Researcher: How does a nanobody grip a site where oily and aromatic side chains sit among charged ones, covering the former without stranding the latter? The target is an AsnC family protein from Paracoccaceae.

Target sequence: MTTCVFVQIRCKPGTTYKVAEEIALREIHSELYSTSGEYDLLMKLYIPEGEDIGKFINEHLLDIDGIERSLTTLTFKAF

Starting nanobody: QVQLQESGGGLVQAGGSLRLSCAASGTDFIILPMGWYRQAPGKEREFVATIYRGGLTYYADSVKGRFTISRDNAKNTVYLQMNSLKPEDTAVYYCAVVVYDLSGDGRDYEYWGQGTQVTVSS

Predicted complex (target, then binder):
């Protein structure tokens, strides 16, 4: 059915709230949190089974102004 | 807890059109992505189209330009408009959704419909 992935997002200084608002408006995520550490946001989302995850992220997330870098973590099994 | 009701399948000539519907019902849930998959005899199930709550759509390459997915969030219903149908579109079409359960443990759950047959004759 779908692949669950987590995306950590590093935002340019002062843009985290704006980036979070844009993601919230798109409603592609199931969860979105601000985080401490190297990254500013943690996003959970579902991508169609068998589809190119990198392409999906590039086309539908990384076009948001304010994103400096991201790290996508694939999941294999929920316990 | 969530029930999916698919409709709109049938027999159609090549080049024709069909519109599939899938209504989700139940209590205390939020539907995240809604989508369509299909399975032809002897083949693995394949992705067709997905639509997110905010309206973002994503299509398999094989159906781009011919199929259009839409949703009505107030009715928890997803639609698939299938135009320019080809014999290779013949399959059982399944509605699938990911649901956040507001009353339970806060986990996301995947539900599937029972499928609706689409047959495209040449």

Modeller: It has to match both shape and charge. The target offers Ile28, Tyr46, Pro48 and Phe56 for packing, and Glu27, Lys44 and Glu51 as polar partners. Numbering is sequential along each chain, without an antibody scheme. Every structure here, and every gain, loss or tie, is a computed estimate rather than a measurement.

Researcher: What does Tyr58Ser do in the binder's CDR2 loop?

Modeller: The modelled interaction stays about the same. Tyrosine packs against target Pro48, Glu51 and Phe56 and hydrogen-bonds to Glu51. Serine keeps only the hydrogen bond, so the ring seems dispensable. The starting design remains the running best.

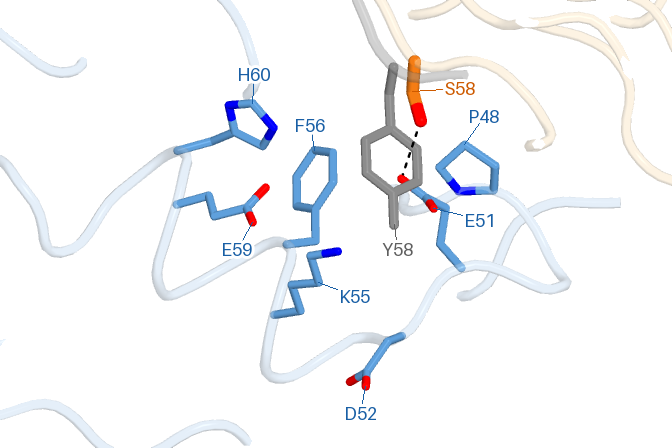
Tyr58Ser near target Pro48, Glu51 and Phe56, with the old side chain gray, the new one orange and target residues blue. In every panel, a dashed line is a polar contact in that particular model; a bond that most other predictions lack is treated as absent in the text.

Researcher: And Arg53Lys with Gly54His, also in CDR2?

Modeller: The modelled interaction gets much weaker. Binder Arg53 forms a salt bridge with target Glu27, while Gly54 grazes Arg26 and Glu27. The variant has no reliable pose, and neither mutation can be singled out.

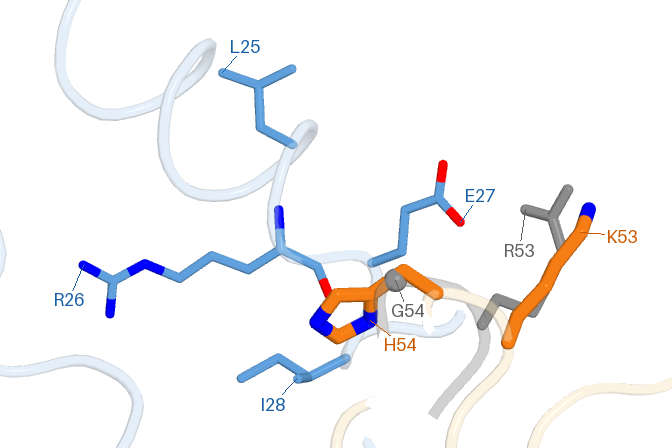
Arg53Lys and Gly54His beside target Arg26 and Glu27.

Researcher: What about Leu56Ile together with Tyr58Ser?

Modeller: This pair strengthens the modelled interaction and becomes the running best. Isoleucine packs on target Ile28 and His60 as leucine does, Ser58 bonds to target Glu51, and binder Asp108 gains a hydrogen bond to target Ser30. Since Tyr58Ser alone is neutral, isoleucine's different branching probably helps.

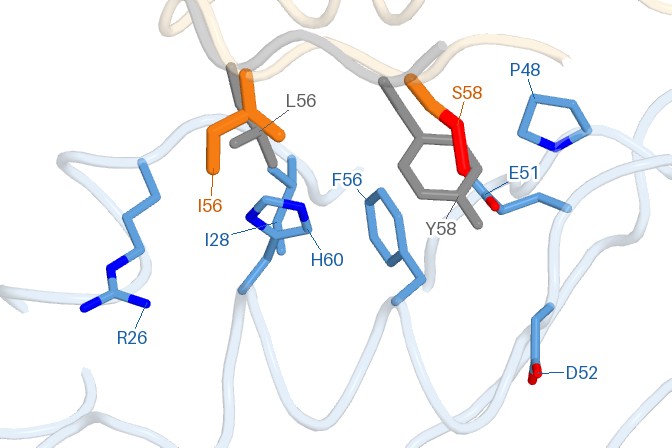
Leu56Ile and Tyr58Ser near target Ile28, Glu51 and His60.

Researcher: How does Gly54Tyr fare on that background?

Modeller: It greatly weakens the modelled interaction, leaving no trustworthy pose. Glycine lies close to target Arg26 and Glu27, where a ring may not fit, or the loop may need glycine's backbone freedom.

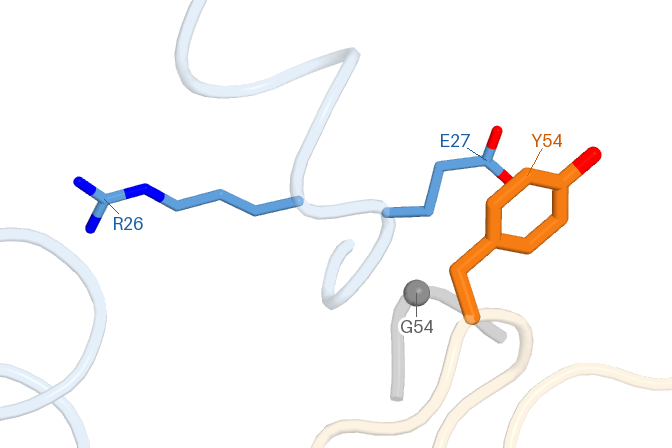
Gly54Tyr next to target Arg26 and Glu27.

Researcher: Take Pro33Leu in CDR1 with Tyr100His in CDR3.

Modeller: The modelled interaction gets stronger, and both join the running best. Proline just brushes target Tyr46, and leucine brushes Thr2 as well. Neither residue at binder position 100 makes a lasting contact. Elsewhere, binder Gly54 gains a backbone-to-backbone hydrogen bond with target Glu27, and binder Val98 packs on target Met1. The loops may settle differently, but the credit cannot be divided.

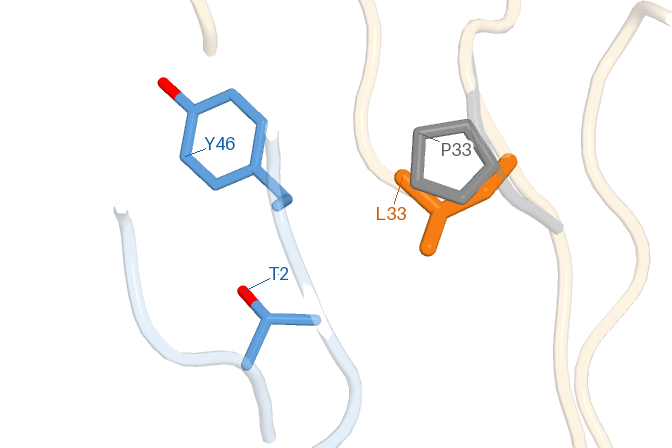
Pro33Leu near target Thr2 and Tyr46.

Researcher: What happens with Tyr52Glu and Ser58Lys?

Modeller: The modelled interaction becomes far weaker, and the pose is uncertain. In the running best, Tyr52 covers target Ile28 and Phe56 and hydrogen-bonds to the backbone of Tyr46, while Ser58 bonds to target Glu51. A charge on that oily patch is plausibly costly, though lysine may contribute too.

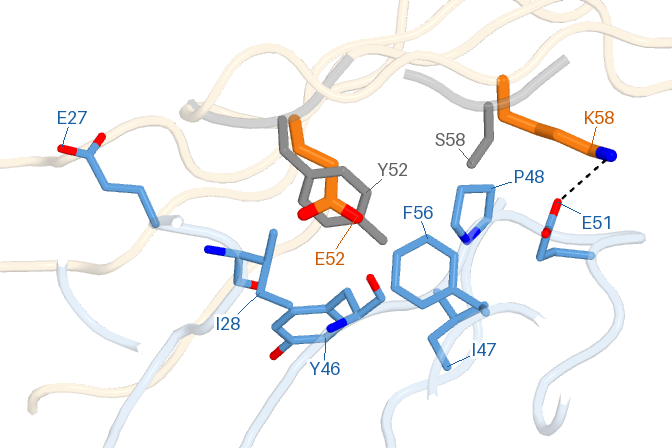
Tyr52Glu and Ser58Lys among target Ile28, Tyr46, Glu51 and Phe56.

Researcher: And Leu33Ile with Asp108Ser in CDR3?

Modeller: Together they make the modelled interaction much weaker. Isoleucine packs more closely on target Tyr46, and serine keeps aspartate's packing and hydrogen bond there. However, the salt bridge to target Lys44 and the bond to Ser30 disappear. Those losses may outweigh relieving the repulsion from target Glu31, although Leu33Ile could share the blame.

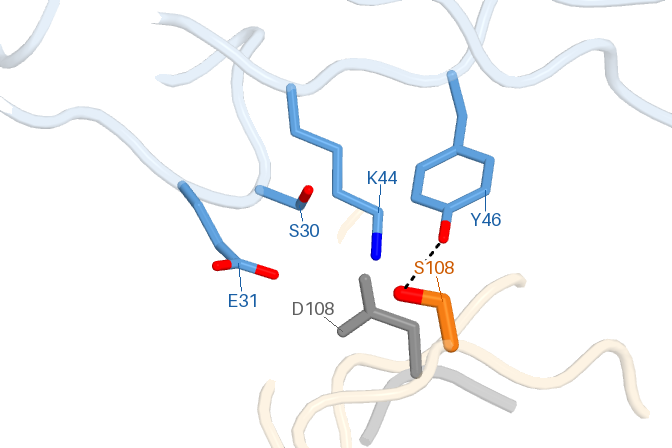
Asp108Ser facing target Ser30, Glu31, Lys44 and Tyr46.

Researcher: What of Thr50Ile and Tyr52Pro in CDR2?

Modeller: The modelled interaction weakens sharply, with no dependable pose. Binder Thr50 normally rests on target Pro48. Proline removes the aromatic cover over target Ile28 and Phe56 and constrains the backbone, a likely cause that this pair cannot isolate.

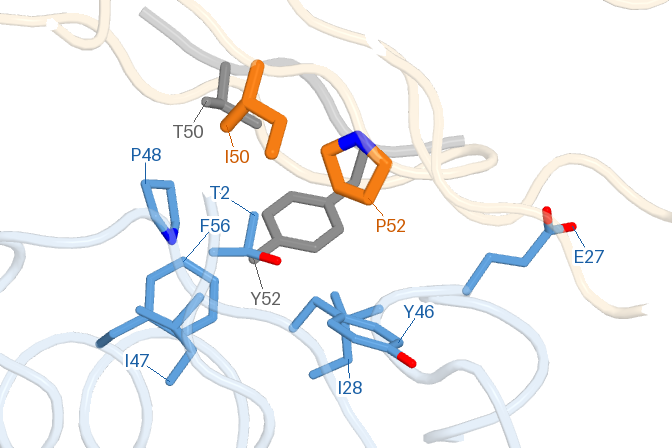
Thr50Ile and Tyr52Pro near target Ile28, Pro48 and Phe56.

Researcher: What does Asp108Gly do alone?

Modeller: It makes the modelled interaction weaker. Glycine's backbone hydrogen-bonds to target Tyr46, but the links to Lys44 and Ser30 are gone. New contacts, from binder Leu33 to target Pro48 and binder Glu110 to target Thr2, apparently cannot replace the carboxylate.

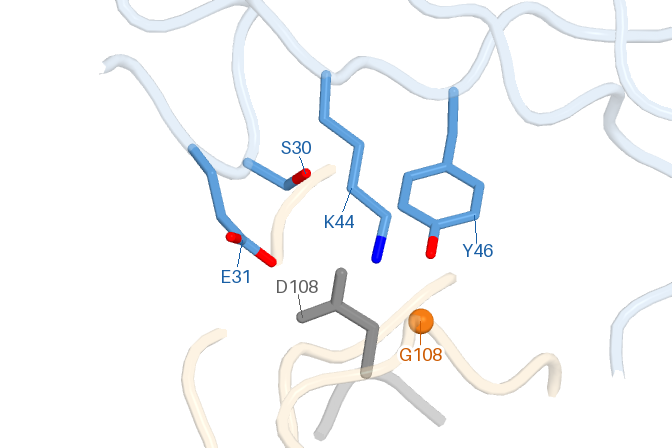
Asp108Gly near target Ser30, Lys44 and Tyr46.

Researcher: And Leu32Ser in CDR1?

Modeller: The modelled interaction gets weaker. Leucine packs against target Ser30 and Tyr46, whereas serine only skims Glu27 and His29. Binder Gly54 also loses its backbone bond, so leucine's bulk may help seat the neighbouring loop.

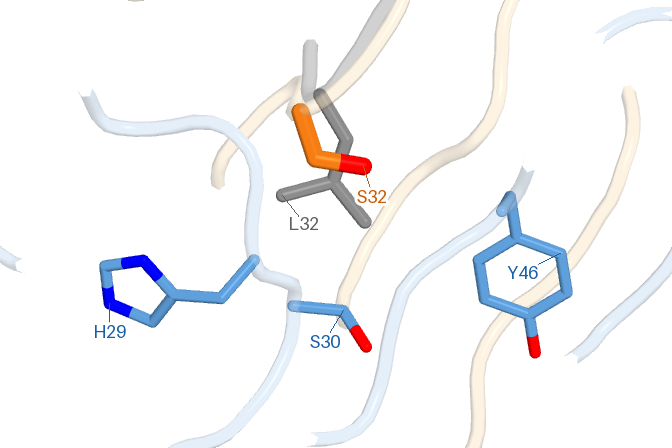
Leu32Ser near target His29, Ser30 and Tyr46.

Researcher: How about His100Asp?

Modeller: A weaker modelled interaction results. Neither side chain holds a steady contact with the target, so the contacts do not explain it.

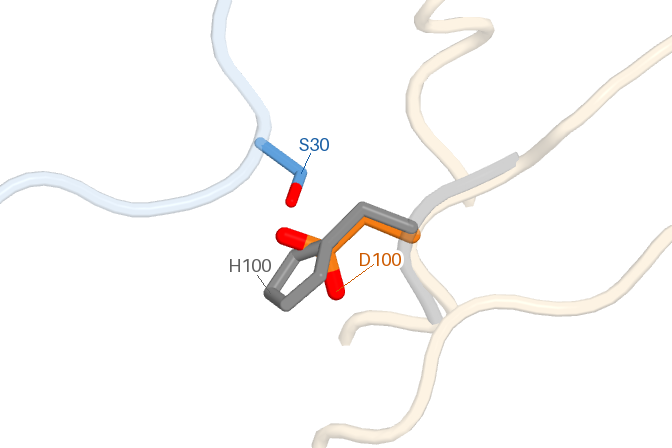
His100Asp with target Ser30.

Researcher: Suppose Ile56Leu and His100Tyr restore two starting residues.

Modeller: Then the modelled interaction weakens. Leucine adds target Phe56 to its contacts with Ile28 and His60, and binder Ser58 packs on target Glu51, while Tyr100 stays unengaged. Extra contact need not mean a better fit, and either reversal could be responsible.

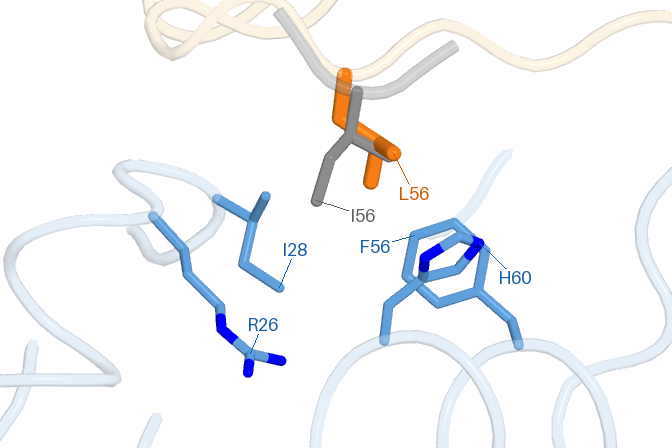
Ile56Leu near target Ile28, Phe56 and His60.

Researcher: What about Met34Ala in CDR1 with Ile56Val?

Modeller: The modelled interaction is essentially unchanged, so the running best stands. Valine keeps isoleucine's packing on target Ile28 and His60, and binder Leu33 now packs on target Tyr46. Neither methionine nor alanine engages the target consistently.

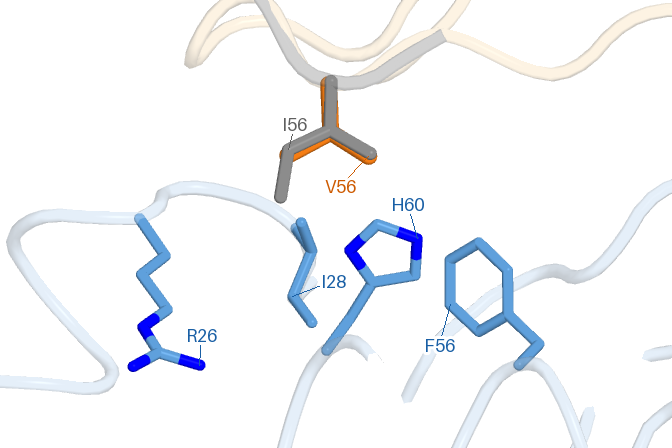
Ile56Val near target Ile28 and His60.

Researcher: And Ile56Thr with Val98Gly in CDR3?

Modeller: The modelled interaction gets far weaker, and no convincing pose emerges. Threonine puts a hydroxyl where isoleucine meets target Ile28 and His60, and glycine removes the side chain touching target Met1 and Tyr46. Either loss of nonpolar surface could matter.

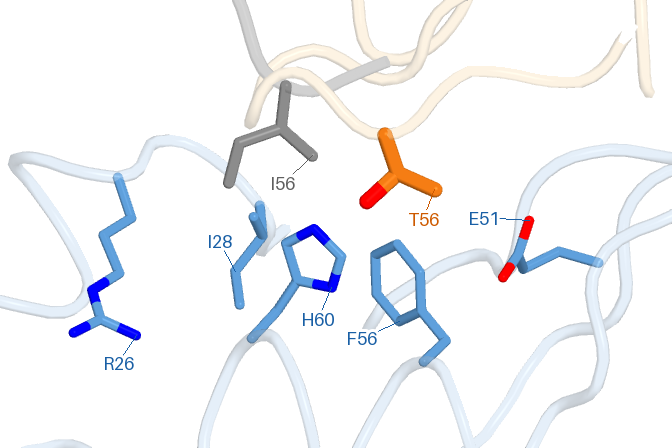
Ile56Thr near target Ile28 and His60.

Researcher: What does Met34Ala do by itself?

Modeller: The modelled interaction gets stronger, making this the running best. Alanine has no steady target contact either, so the effect looks indirect. Binder Phe47 shifts from target Pro48 to Glu49, binder Tyr52 picks up Pro48, and binder Ser58 packs on target Glu51. This suggests that valine at position 56 offsets the benefit in the earlier pair.

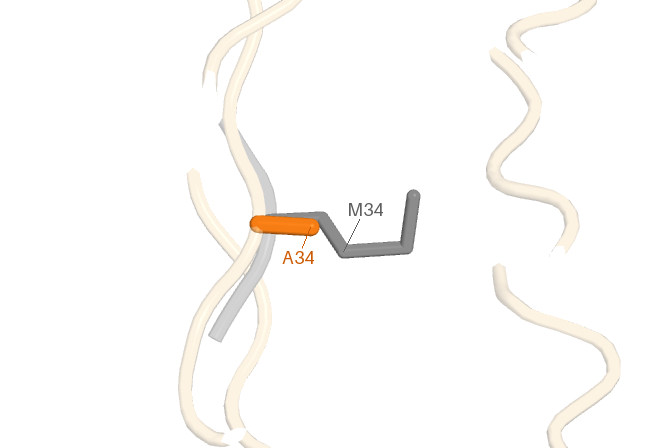
Met34Ala, with no target residue close enough to draw.

Researcher: What follows from Gly54Glu?

Modeller: A much weaker modelled interaction. Glutamate packs on target Glu27, but glycine's backbone hydrogen bond to it is lost, as is binder Phe47's contact with target Glu49. Like charges may hurt, yet uncharged tyrosine also fares badly here, pointing to space or backbone shape.

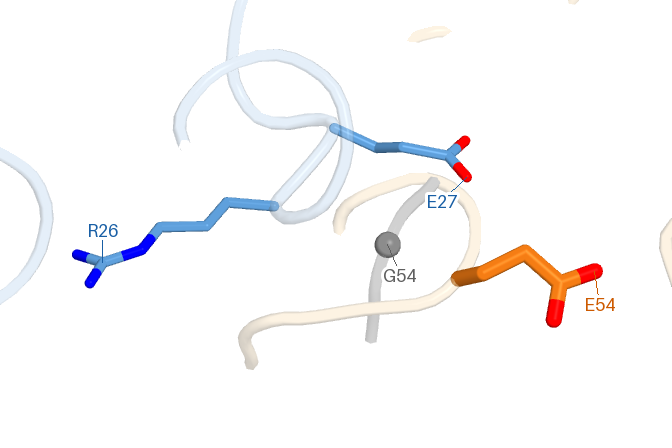
Gly54Glu beside target Arg26 and Glu27.

Researcher: And Gly54Ala with Ile56Pro?

Modeller: These greatly weaken the modelled interaction. Alanine touches target Glu27 without the backbone bond, and proline scarcely reaches target Ile28 and His60. Both anchors suffer, so the methyl group alone cannot be blamed.

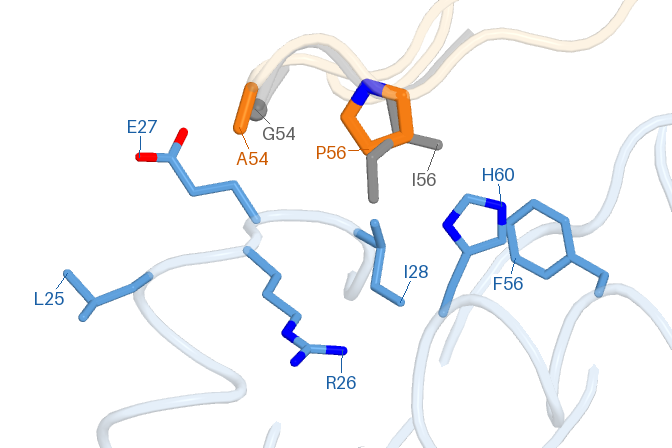
Gly54Ala and Ile56Pro near target Glu27, Ile28 and His60.

Researcher: How do Gly54Gln and Val98Leu fare?

Modeller: The modelled interaction is much weaker. Glutamine packs on and hydrogen-bonds to target Glu27, but the backbone pairing vanishes and binder Ile56 leaves target Ile28. Leucine keeps valine's contact with target Tyr46. The result fits a preference for glycine, though Val98Leu is not isolated.

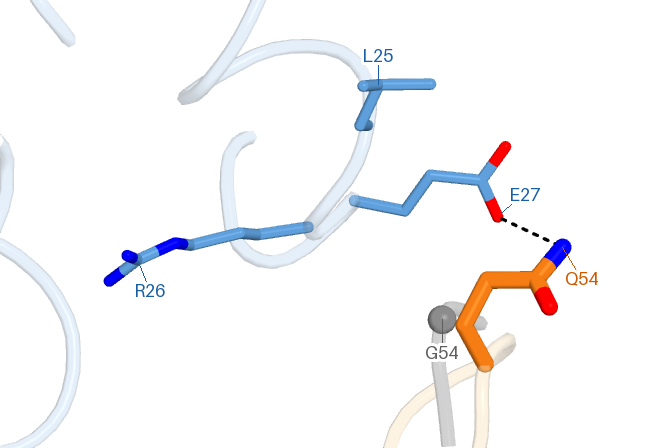
Gly54Gln beside target Arg26 and Glu27.

Researcher: Which design is best overall?

Modeller: The one carrying Pro33Leu, Met34Ala, Leu56Ile, Tyr58Ser and Tyr100His. Its modelled interaction is far stronger than the starting design's, and the predicted interface is moderately confident.

Final sequence: QVQLQESGGGLVQAGGSLRLSCAASGTDFIILLAGWYRQAPGKEREFVATIYRGGITSYADSVKGRFTISRDNAKNTVYLQMNSLKPEDTAVYYCAVVVHDLSGDGRDYEYWGQGTQVTVSS

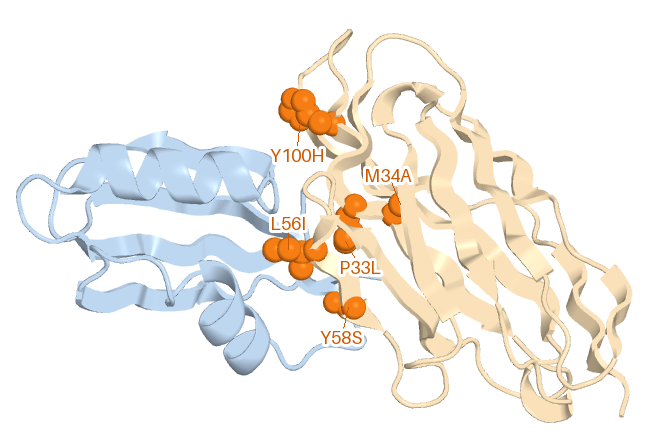
The final complex, with the target pale blue, the binder pale orange and side chains differing from the start as orange spheres.

Researcher: So what does this target want from a binder?

Modeller: The predictions favor nonpolar cover on its hydrophobic patch: binder Tyr52 over target Ile28, Pro48 and Phe56, and binder Ile56 against target Ile28 and His60. Binder Leu32 and Val98 extend the packing to target Ser30 and Tyr46.

The favored polar anchors are binder Asp108, joining target Lys44, Ser30 and Tyr46, and binder Gly54, pairing its backbone with target Glu27. Binder Arg53 also bridges to Glu27, though it is never changed alone. A small hydroxyl at binder position 58 suffices for target Glu51. Alanine at binder position 34 seems to help indirectly, and Leu33 and His100 are favored as a pair.

The predictions argue against adding a side chain at binder position 54, replacing Leu32 with a small polar residue, removing Asp108's carboxylate, or putting aspartate at 100. With less certainty, because those mutations come in pairs, they also discourage charge or proline at 52 and polarity or proline at 56.